Q: The target is the sporulation-specific cell division protein Francci3_3418 from Frankia casuarinae, or possibly one domain of it: MLRHSSTPAHVVARDLSVDYVTEEGEREAIPGTLRYDPADPFAVELILRPGEEAITWIFARALLAEGIEVPAGTGDVRIRPTRSKGQTVITVSLSSPSGHADLELAKSKVTAFLADCHGQVPAGRESNGIDWNNELHMLLRTRNT

The starting design is a 76-residue minibinder: HSETMYERAKRLNRQLAVFLGISEPADAKWHAKAPLDLDGKDITFEIYINDDDEVVLKIYDKDGNLITEVVFKKPQ

In silico complex, binder last:
Amino acid sequence: MLRHSSTPAHVVARDLSVDYVTEEGEREAIPGTLRYDPADPFAVELILRPGEEAITWIFARALLAEGIEVPAGTGDVRIRPTRSKGQTVITVSLSSPSGHADLELAKSKVTAFLADCHGQVPAGRESNGIDWNNELHMLLRTRNT
Amino acid sequence: HSETMYERAKRLNRQLAVFLGISEPADAKWHAKAPLDLDGKDITFEIYINDDDEVVLKIYDKDGNLITEVVFKKPQ
């Protein structure tokens, strides 16, 4: 008989200062949050608060985990370890039709966040959180009325 | 507050897109298309947000023929 944990999985969030790197090479600190909800087990959220409204980007947890070790990603979010003022930081590059942004995150903050995420849903166990067939069946039921 | 079918479809759309490696702002018009074994049949499902902010779900058979289309509109 398989024993299940009695403690439900929890949302993980860590606040951090995010450095926005301007075209002139200046750094502007922005409050940010990394967030992971085990009910959405493949995704992480990067929430940026440059003013009153938050800007949220969503990308794969695996992309972040890879990007702290080697350059990762080919699309609108690219993540790599870089050097800034003699320190290793994690650079997150965001692309959209309206522009580009380079963000620098402290490696220790990202590593701690991923450790918390993996404590909730270990790497390779993400599929236990989503039943694609069931979700599709639920949506298709609206046709039968 | 219970989740409407529109909200469920919109969430599935983004979840599948992220699973496929797509990365976007939270408010993007997410678009995902993936093969799936549905009840023993090989199908392709496609889910996306159209220009009217409706979530469109399409199912294609193994030969690429559209066999199902459902549109989820925002609750009034």
């Amino acid at each position: 008989m398989l024993r299940h944990s009695s403690t439900p999985a929890h949302v993980v969030a860590r606040d951090l200062s995010v450095d926005y790197v301007t075209e002139e090479g200046e750094r502007e600190a922005i409050p940010g949050t990394l967030r992971y909800d085990p009910a959405d087990p493949f995704a992480v959220e990067l929430i940026l608060r440059p003013g009153e409204e938050a800007i949220t980007w969503i990308f794969a947890r695996a992309l972040l985990a890879e990007g702290i070790e080697v350059p990762a990603g080919t699309g609108d979010v690219r993540i790599r370890p870089t050097r800034s003022k003699g320190q290793t930081v994690i650079t997150v590059s965001l692309s959209s039709p309206s522009g580009h942004a380079d963000l620098e995150l402290a490696k220790s903050k990202v590593t701690a966040f991923l450790a918390d995420c993996h404590g909730q849903v270990p790497a390779g166990r993400e599929s236990n959180g989503i039943d694609w067939n069931n979700e599709l069946h639920m949506l298709l039921r609206t046709r039968n009325t | 507050h219970s989740e409407t079918m529109y909200e469920r479809a919109k969430r599935l759309n983004r979840q599948l897109a992220v699973f496929l490696g797509i990365s976007e702002p939270a408010d993007a018009k997410w678009h995902a298309k993936a093969p799936l074994d549905l009840d023993g049949k090989d199908i392709t499902f496609e889910i996306y947000i159209n220009d009217d902010d409706e979530v469109v779900l399409k199912i294609y058979d193994k030969d690429g023929n559209l066999i199902t289309e459902v549109v989820f509109k925002k609750p009034q």

What does the site look like?

A: One side is helical, with target W132, L136, L139 and L140 forming a hydrophobic surface beside E135. The binder covers it with its first helix and its strands. That helix also reaches target D40, F42, A43 and A60, and the following binder loop makes backbone hydrogen bonds to a target strand at T56 and I58. Every structure and effect described here is computed, not measured.

Q: What does E24I do to the starting binder?

A: It brings a large predicted loss. Binder E24 lies in that loop, bonded through its backbone to target I58, with its charge near the similarly negative target D76. Isoleucine removes that charge, yet the candidate cannot be placed reliably on the target, so there are no new contacts to explain the loss.

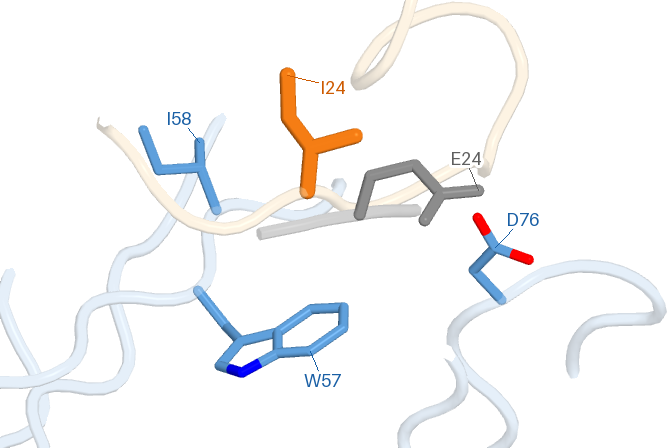
Binder mutation E24I, with the old side chain gray, the new one orange, and target W57, I58 and D76 blue. Each close-up shows one of several predicted models, with close polar atoms joined by dashes; the text follows the consensus of the predictions, so the two can differ.

Q: How about L12Q together with V70W?

A: The candidate ranks far lower than the start. Binder L12, in the first helix, rests against target W132 and E135, while V70, in the fourth strand, meets target R143. After the mutations, the modelled arrangement is uncertain. A polar glutamine beside target W132 or an oversized tryptophan could be responsible, but their effects cannot be separated.

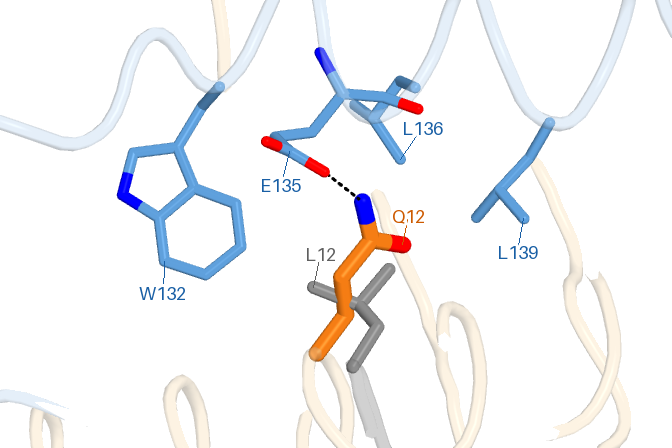
Binder mutation L12Q with target W132, E135, L136 and L139.

Q: What happens with R8H and E24K?

A: Predicted binding is essentially unchanged, so the start stays. In the binder helix, histidine replaces R8's salt bridge to target E135 with a hydrogen bond and still touches target M138 and L139. Binder K24 keeps the backbone bond and adds a salt bridge to target D76. One bridge may offset the other, or neither may matter much.

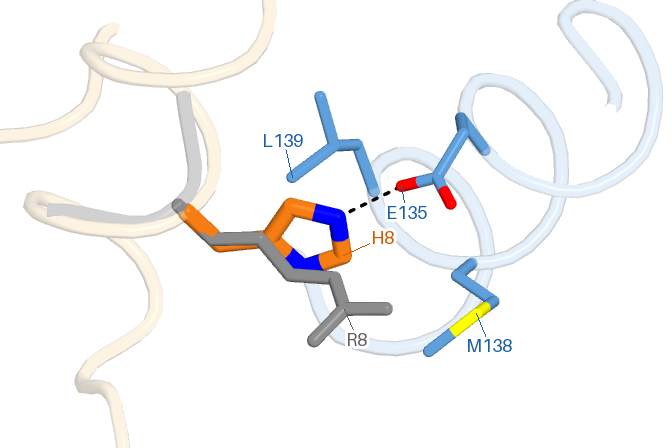
Binder mutation R8H beside target E135, M138 and L139.

Q: And F19A paired with E24G?

A: There is a slight predicted gain, making this the best design so far. Alanine in the binder helix still touches target F42 and W132, as phenylalanine does. Glycine keeps the backbone bond to target I58 without placing a negative charge near target D76. Binder R11 also gains a salt bridge to target E135. Less repulsion or less crowding could help, but neither mutation is seen alone, and both carry forward.

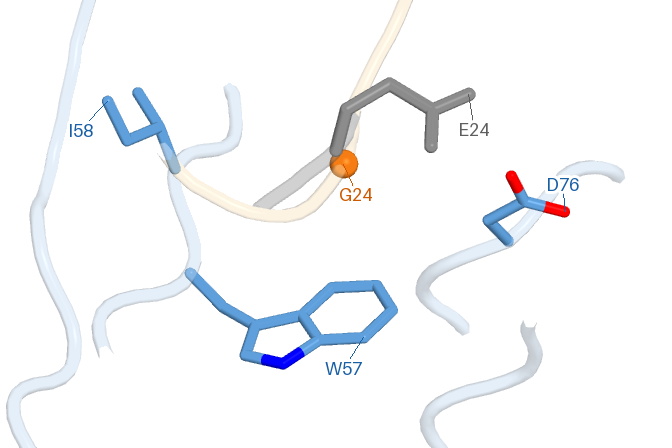
Binder mutation E24G with target W57, I58 and D76.

Q: What comes of adding V18L and W30L?

A: That makes a much poorer predicted binder than the best design so far. Binder V18 sits against target F42, A43 and A60; leucine loses F42 and reaches I58 and F59. In the binder loop, W30 leans on target I58, whereas L30 finds no lasting partner. Crowding by the helix and loss of the broad aromatic ring are both plausible causes.

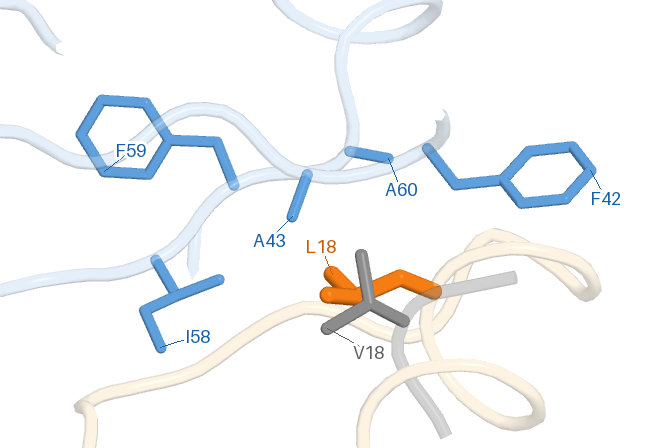
Binder mutation V18L among target F42, A43, I58, F59 and A60.

Q: How does R11H fare?

A: It is predicted to diminish binding. This binder helix position gives up its salt bridge to target E135 and touches target D40 instead. Histidine is shorter and mostly neutral, so it probably serves these acidic neighbours less well than arginine.

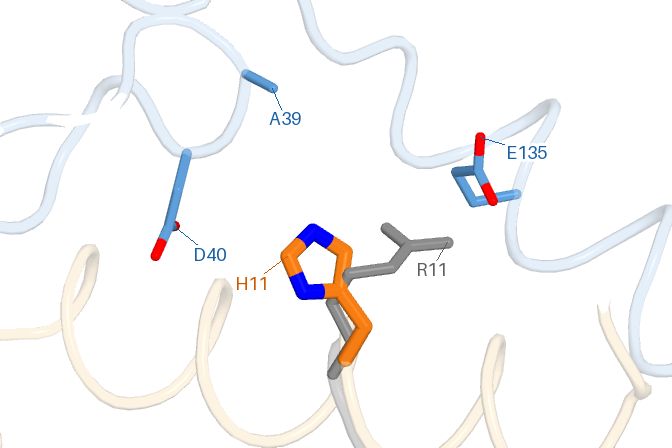
Binder mutation R11H near target A39, D40 and E135.

Q: What about R8N?

A: Predicted binding is reduced. Binder R8 pairs with target E135 and lies along target M138 and L139, while asparagine only grazes L139. The lost reach may matter, since histidine here, in the earlier paired candidate, retains contact with all three.

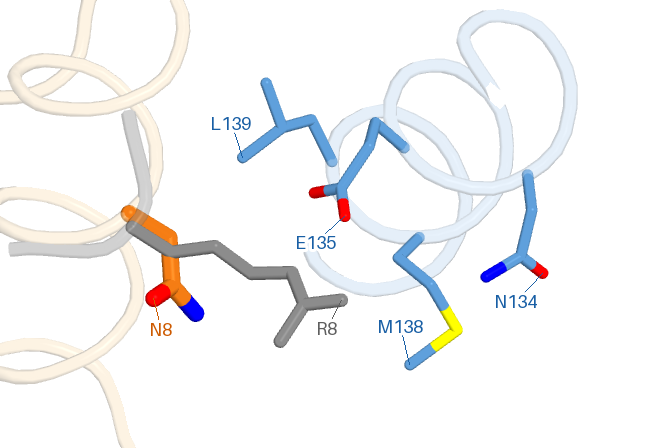
Binder mutation R8N with target N134, E135, M138 and L139.

Q: Where does T68A rank?

A: About level with the best design so far, and it is not kept. Threonine and alanine in the binder's fourth strand both just brush target L140 and R143, so there seems to be little to lose by trimming this side chain.

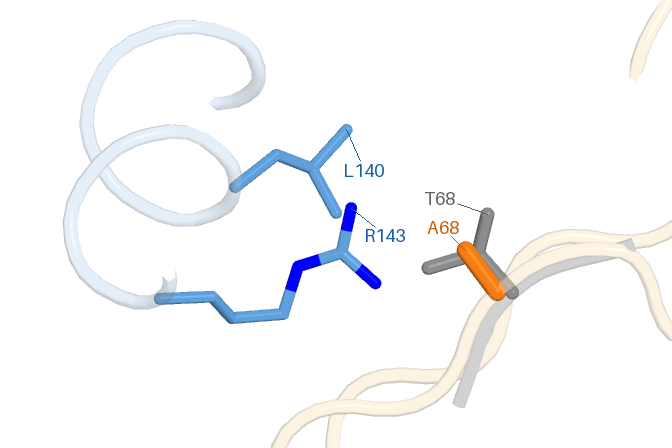
Binder mutation T68A near target L140 and R143.

Q: What is the effect of F45A?

A: It is predicted to boost binding, and the candidate becomes the best design so far. Binder F45, in the second strand, presses against target L136, which alanine hardly reaches. Binder D39 adds packing against target H137, while binder D37 and L38 loosen their hold on target N133. Removing the ring may let the sheet settle differently, though the contacts do not clearly explain the gain.

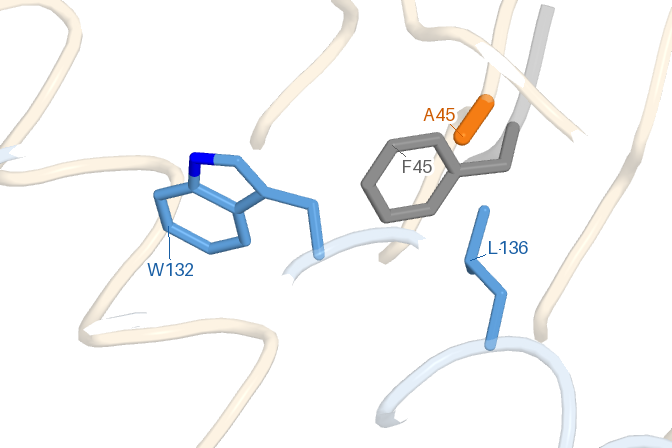
Binder mutation F45A with target W132 and L136.

Q: What do S23Y and A26H do on that background?

A: Together they give a large predicted loss. Binder S23 touches target F59 and V77 and hydrogen bonds to the backbone of target A60. Tyrosine extends to target L63 but forfeits that bond. Binder H26 preserves alanine's contacts with target T56 and I58. The binder helix also loses contacts with target D40, F42 and A43, suggesting that the bulkier loop shifts it, though either mutation could be responsible.

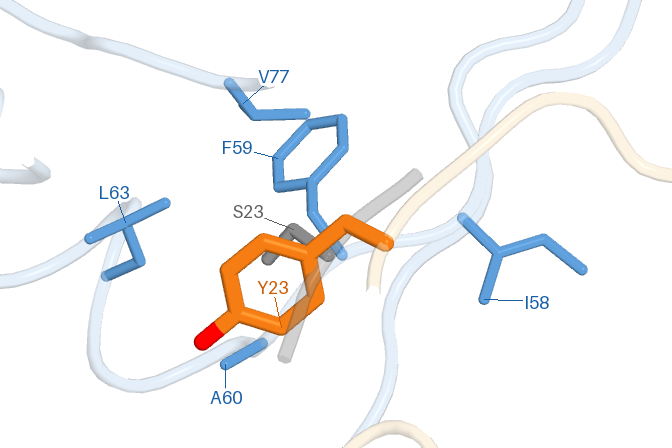
Binder mutation S23Y among target I58, F59, A60, L63 and V77.

Q: And D37K?

A: Predicted binding holds roughly steady, and aspartate stays. Either residue in the binder's first strand makes only glancing contact with target N133, which may be why reversing the charge matters so little.

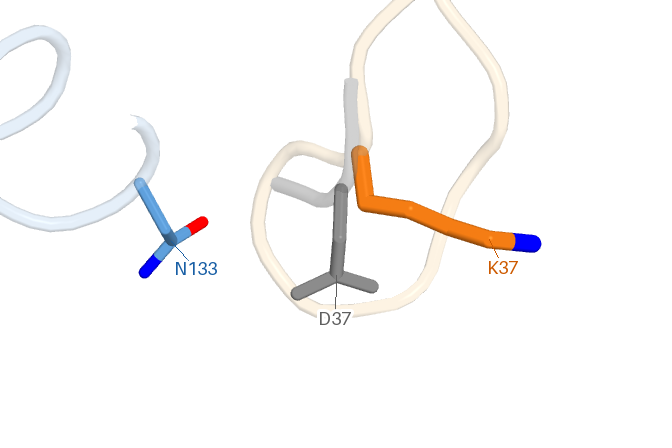
Binder mutation D37K near target N133.

Q: How does L12V compare?

A: It ranks slightly higher and joins the best design so far. Binder L12 contacts target W132 and E135; valine keeps E135 and exchanges W132 for L139. Binder M5 also reaches target L139 as binder A9 loses it. A smaller side chain that is still hydrophobic may seat the helix a little better.

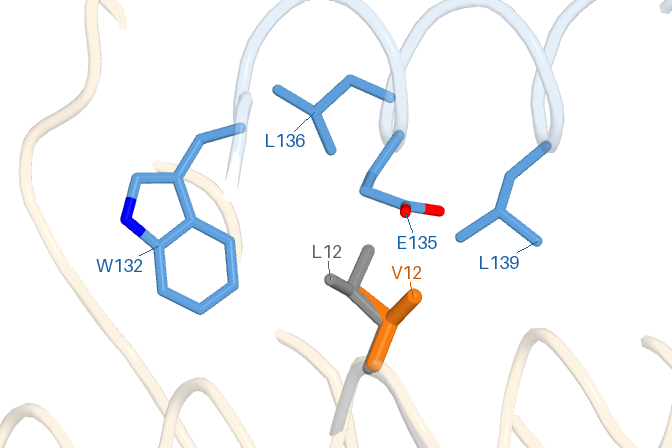
Binder mutation L12V with target W132, E135, L136 and L139.

Q: What follows from G24F?

A: Predicted binding is sharply reduced. The backbone bond to target I58 survives, but the ring now lies against target D76, and binder S23 loses its bond to target A60. Taken with E24I, this suggests that bulky hydrophobic residues suit this spot beside a carboxylate poorly, whereas glycine and flexible charged residues are accommodated.

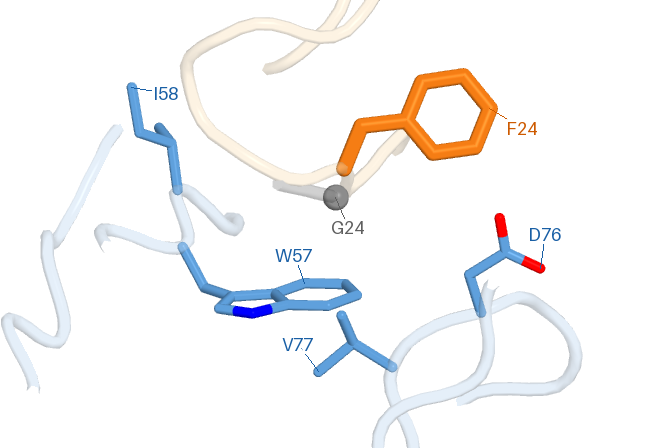
Binder mutation G24F beside target W57, I58, D76 and V77.

Q: What if V18L comes with T68H?

A: The candidate is a poorer predicted binder. Binder L18 keeps valine's partners and adds target I58 and F59, while binder H68 turns a faint touch on target L140 into firmer contact. The extra contacts do not explain the loss. Both candidates containing V18L rank lower, hinting that valine fits better, but each carries a second mutation.

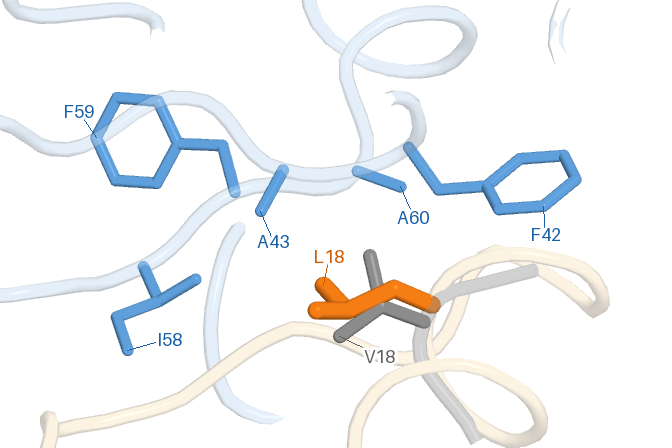
Binder mutation V18L with target F42, A43, I58, F59 and A60.

Q: What does R8D do?

A: It leaves predicted binding about the same and is not adopted. Aspartate loses arginine's salt bridge to target E135 and its contact with target L139, but still touches target M138, as binder M5 now does too. That bridge therefore looks dispensable here. Only asparagine at this position loses target M138, which might explain its lower rank, although the backgrounds differ.

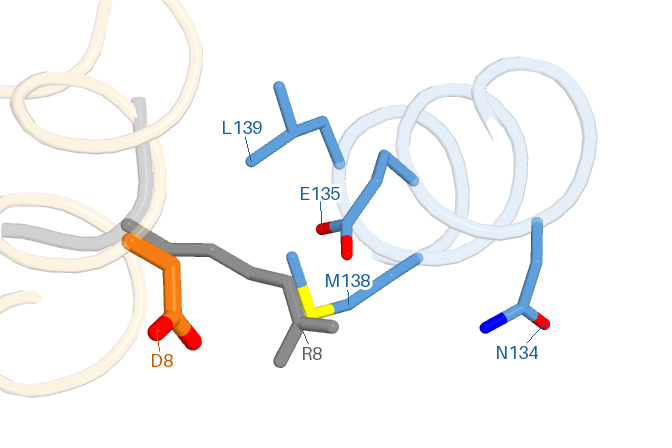
Binder mutation R8D beside target N134, E135, M138 and L139.

Q: How about P25W?

A: The result is a predicted loss. Binder P25 rests on target W57, and tryptophan additionally reaches target S96 and P97. However, binder S23 loses its bond to target A60, and binder A26 no longer touches target I58. Proline's rigidity may hold the loop in a shape that supports those neighbours.

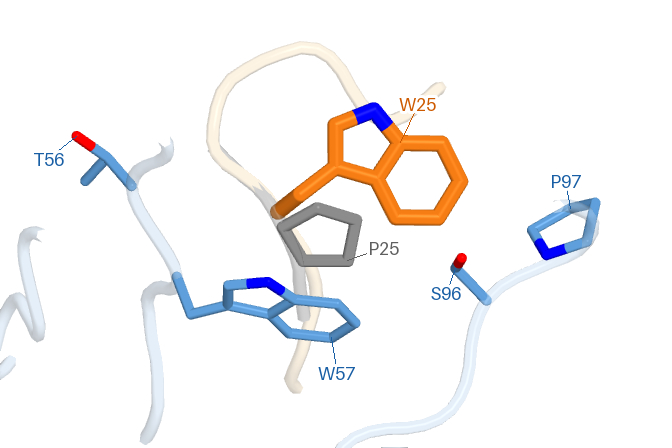
Binder mutation P25W with target T56, W57, S96 and P97.

Q: Where does D37I land?

A: It ranks about the same, so the best design so far stands. Like aspartate, isoleucine only skims target N133. Negative, positive and hydrophobic residues all fare similarly here, as expected of a peripheral position.

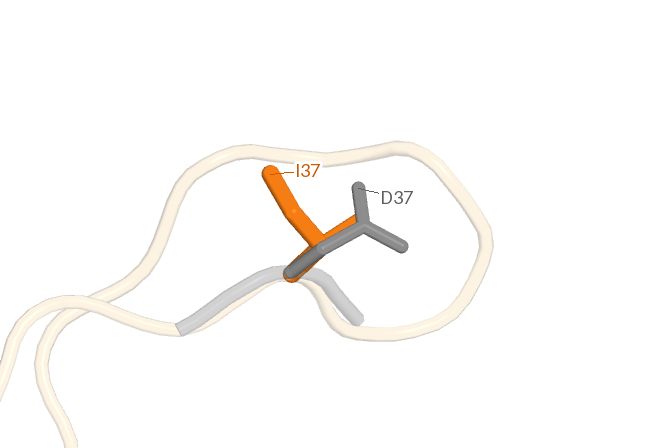
Binder mutation D37I, with no target residue close enough to draw.

Q: And K29R?

A: Predicted binding is effectively unchanged, and lysine is retained. Neither residue at this binder loop position has a consistent target partner, and the positive charge is preserved.

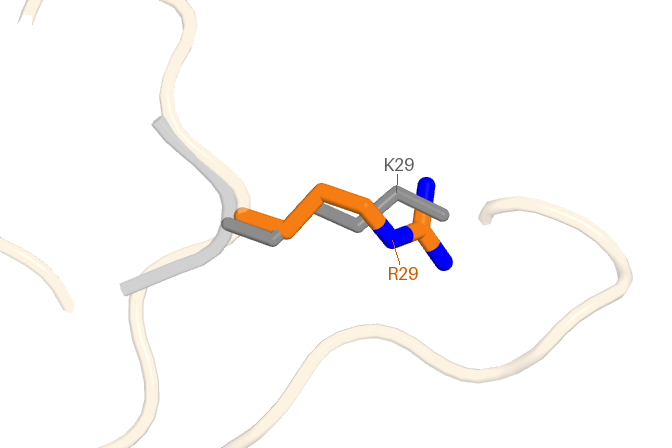
Binder mutation K29R, with no target residue near enough to show.

Q: Which design ranks highest overall?

A: The one carrying L12V, F19A, E24G and F45A, which ranks far higher than the start and has a confidently predicted interface: HSETMYERAKRVNRQLAVALGISGPADAKWHAKAPLDLDGKDITAEIYINDDDEVVLKIYDKDGNLITEVVFKKPQ

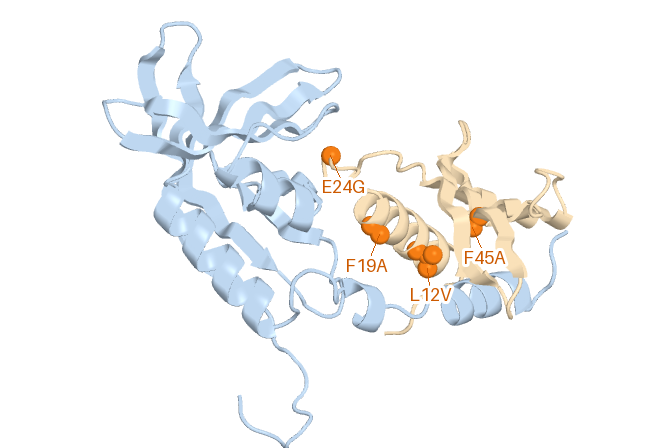
The whole final complex, with the target pale blue, the binder pale orange and side chains that differ from the start as orange spheres.

Q: So what does this target want from a binder?

A: The predictions favor a binder helix with compact hydrophobic residues: V12 against target L139, and V18 and A19 against target F42, with binder L16 covering target W132. Around them, binder R11 pairs with target E135, and binder R14 and Q15 engage target D40. Position 8 need not be positive, though asparagine is disfavored.

Along the target strand, they favor small binder residues. S23 bonds to the backbone of target A60, G24 and A26 pair with the backbone of target I58 and T56, and P25 rests on target W57. Binder W30 covers target I58. In the binder sheet, L36, L38, L57 and F72 meet the target's helical surface, alanine is preferred to phenylalanine at 45, and position 37 is permissive.

The predictions argue against bulky hydrophobic residues at binder position 24, tryptophan at 25 and histidine at 11. Less certainly, because those mutations come in pairs, they discourage enlarging 18, 23, 26 or 70, making 12 polar, or shrinking W30.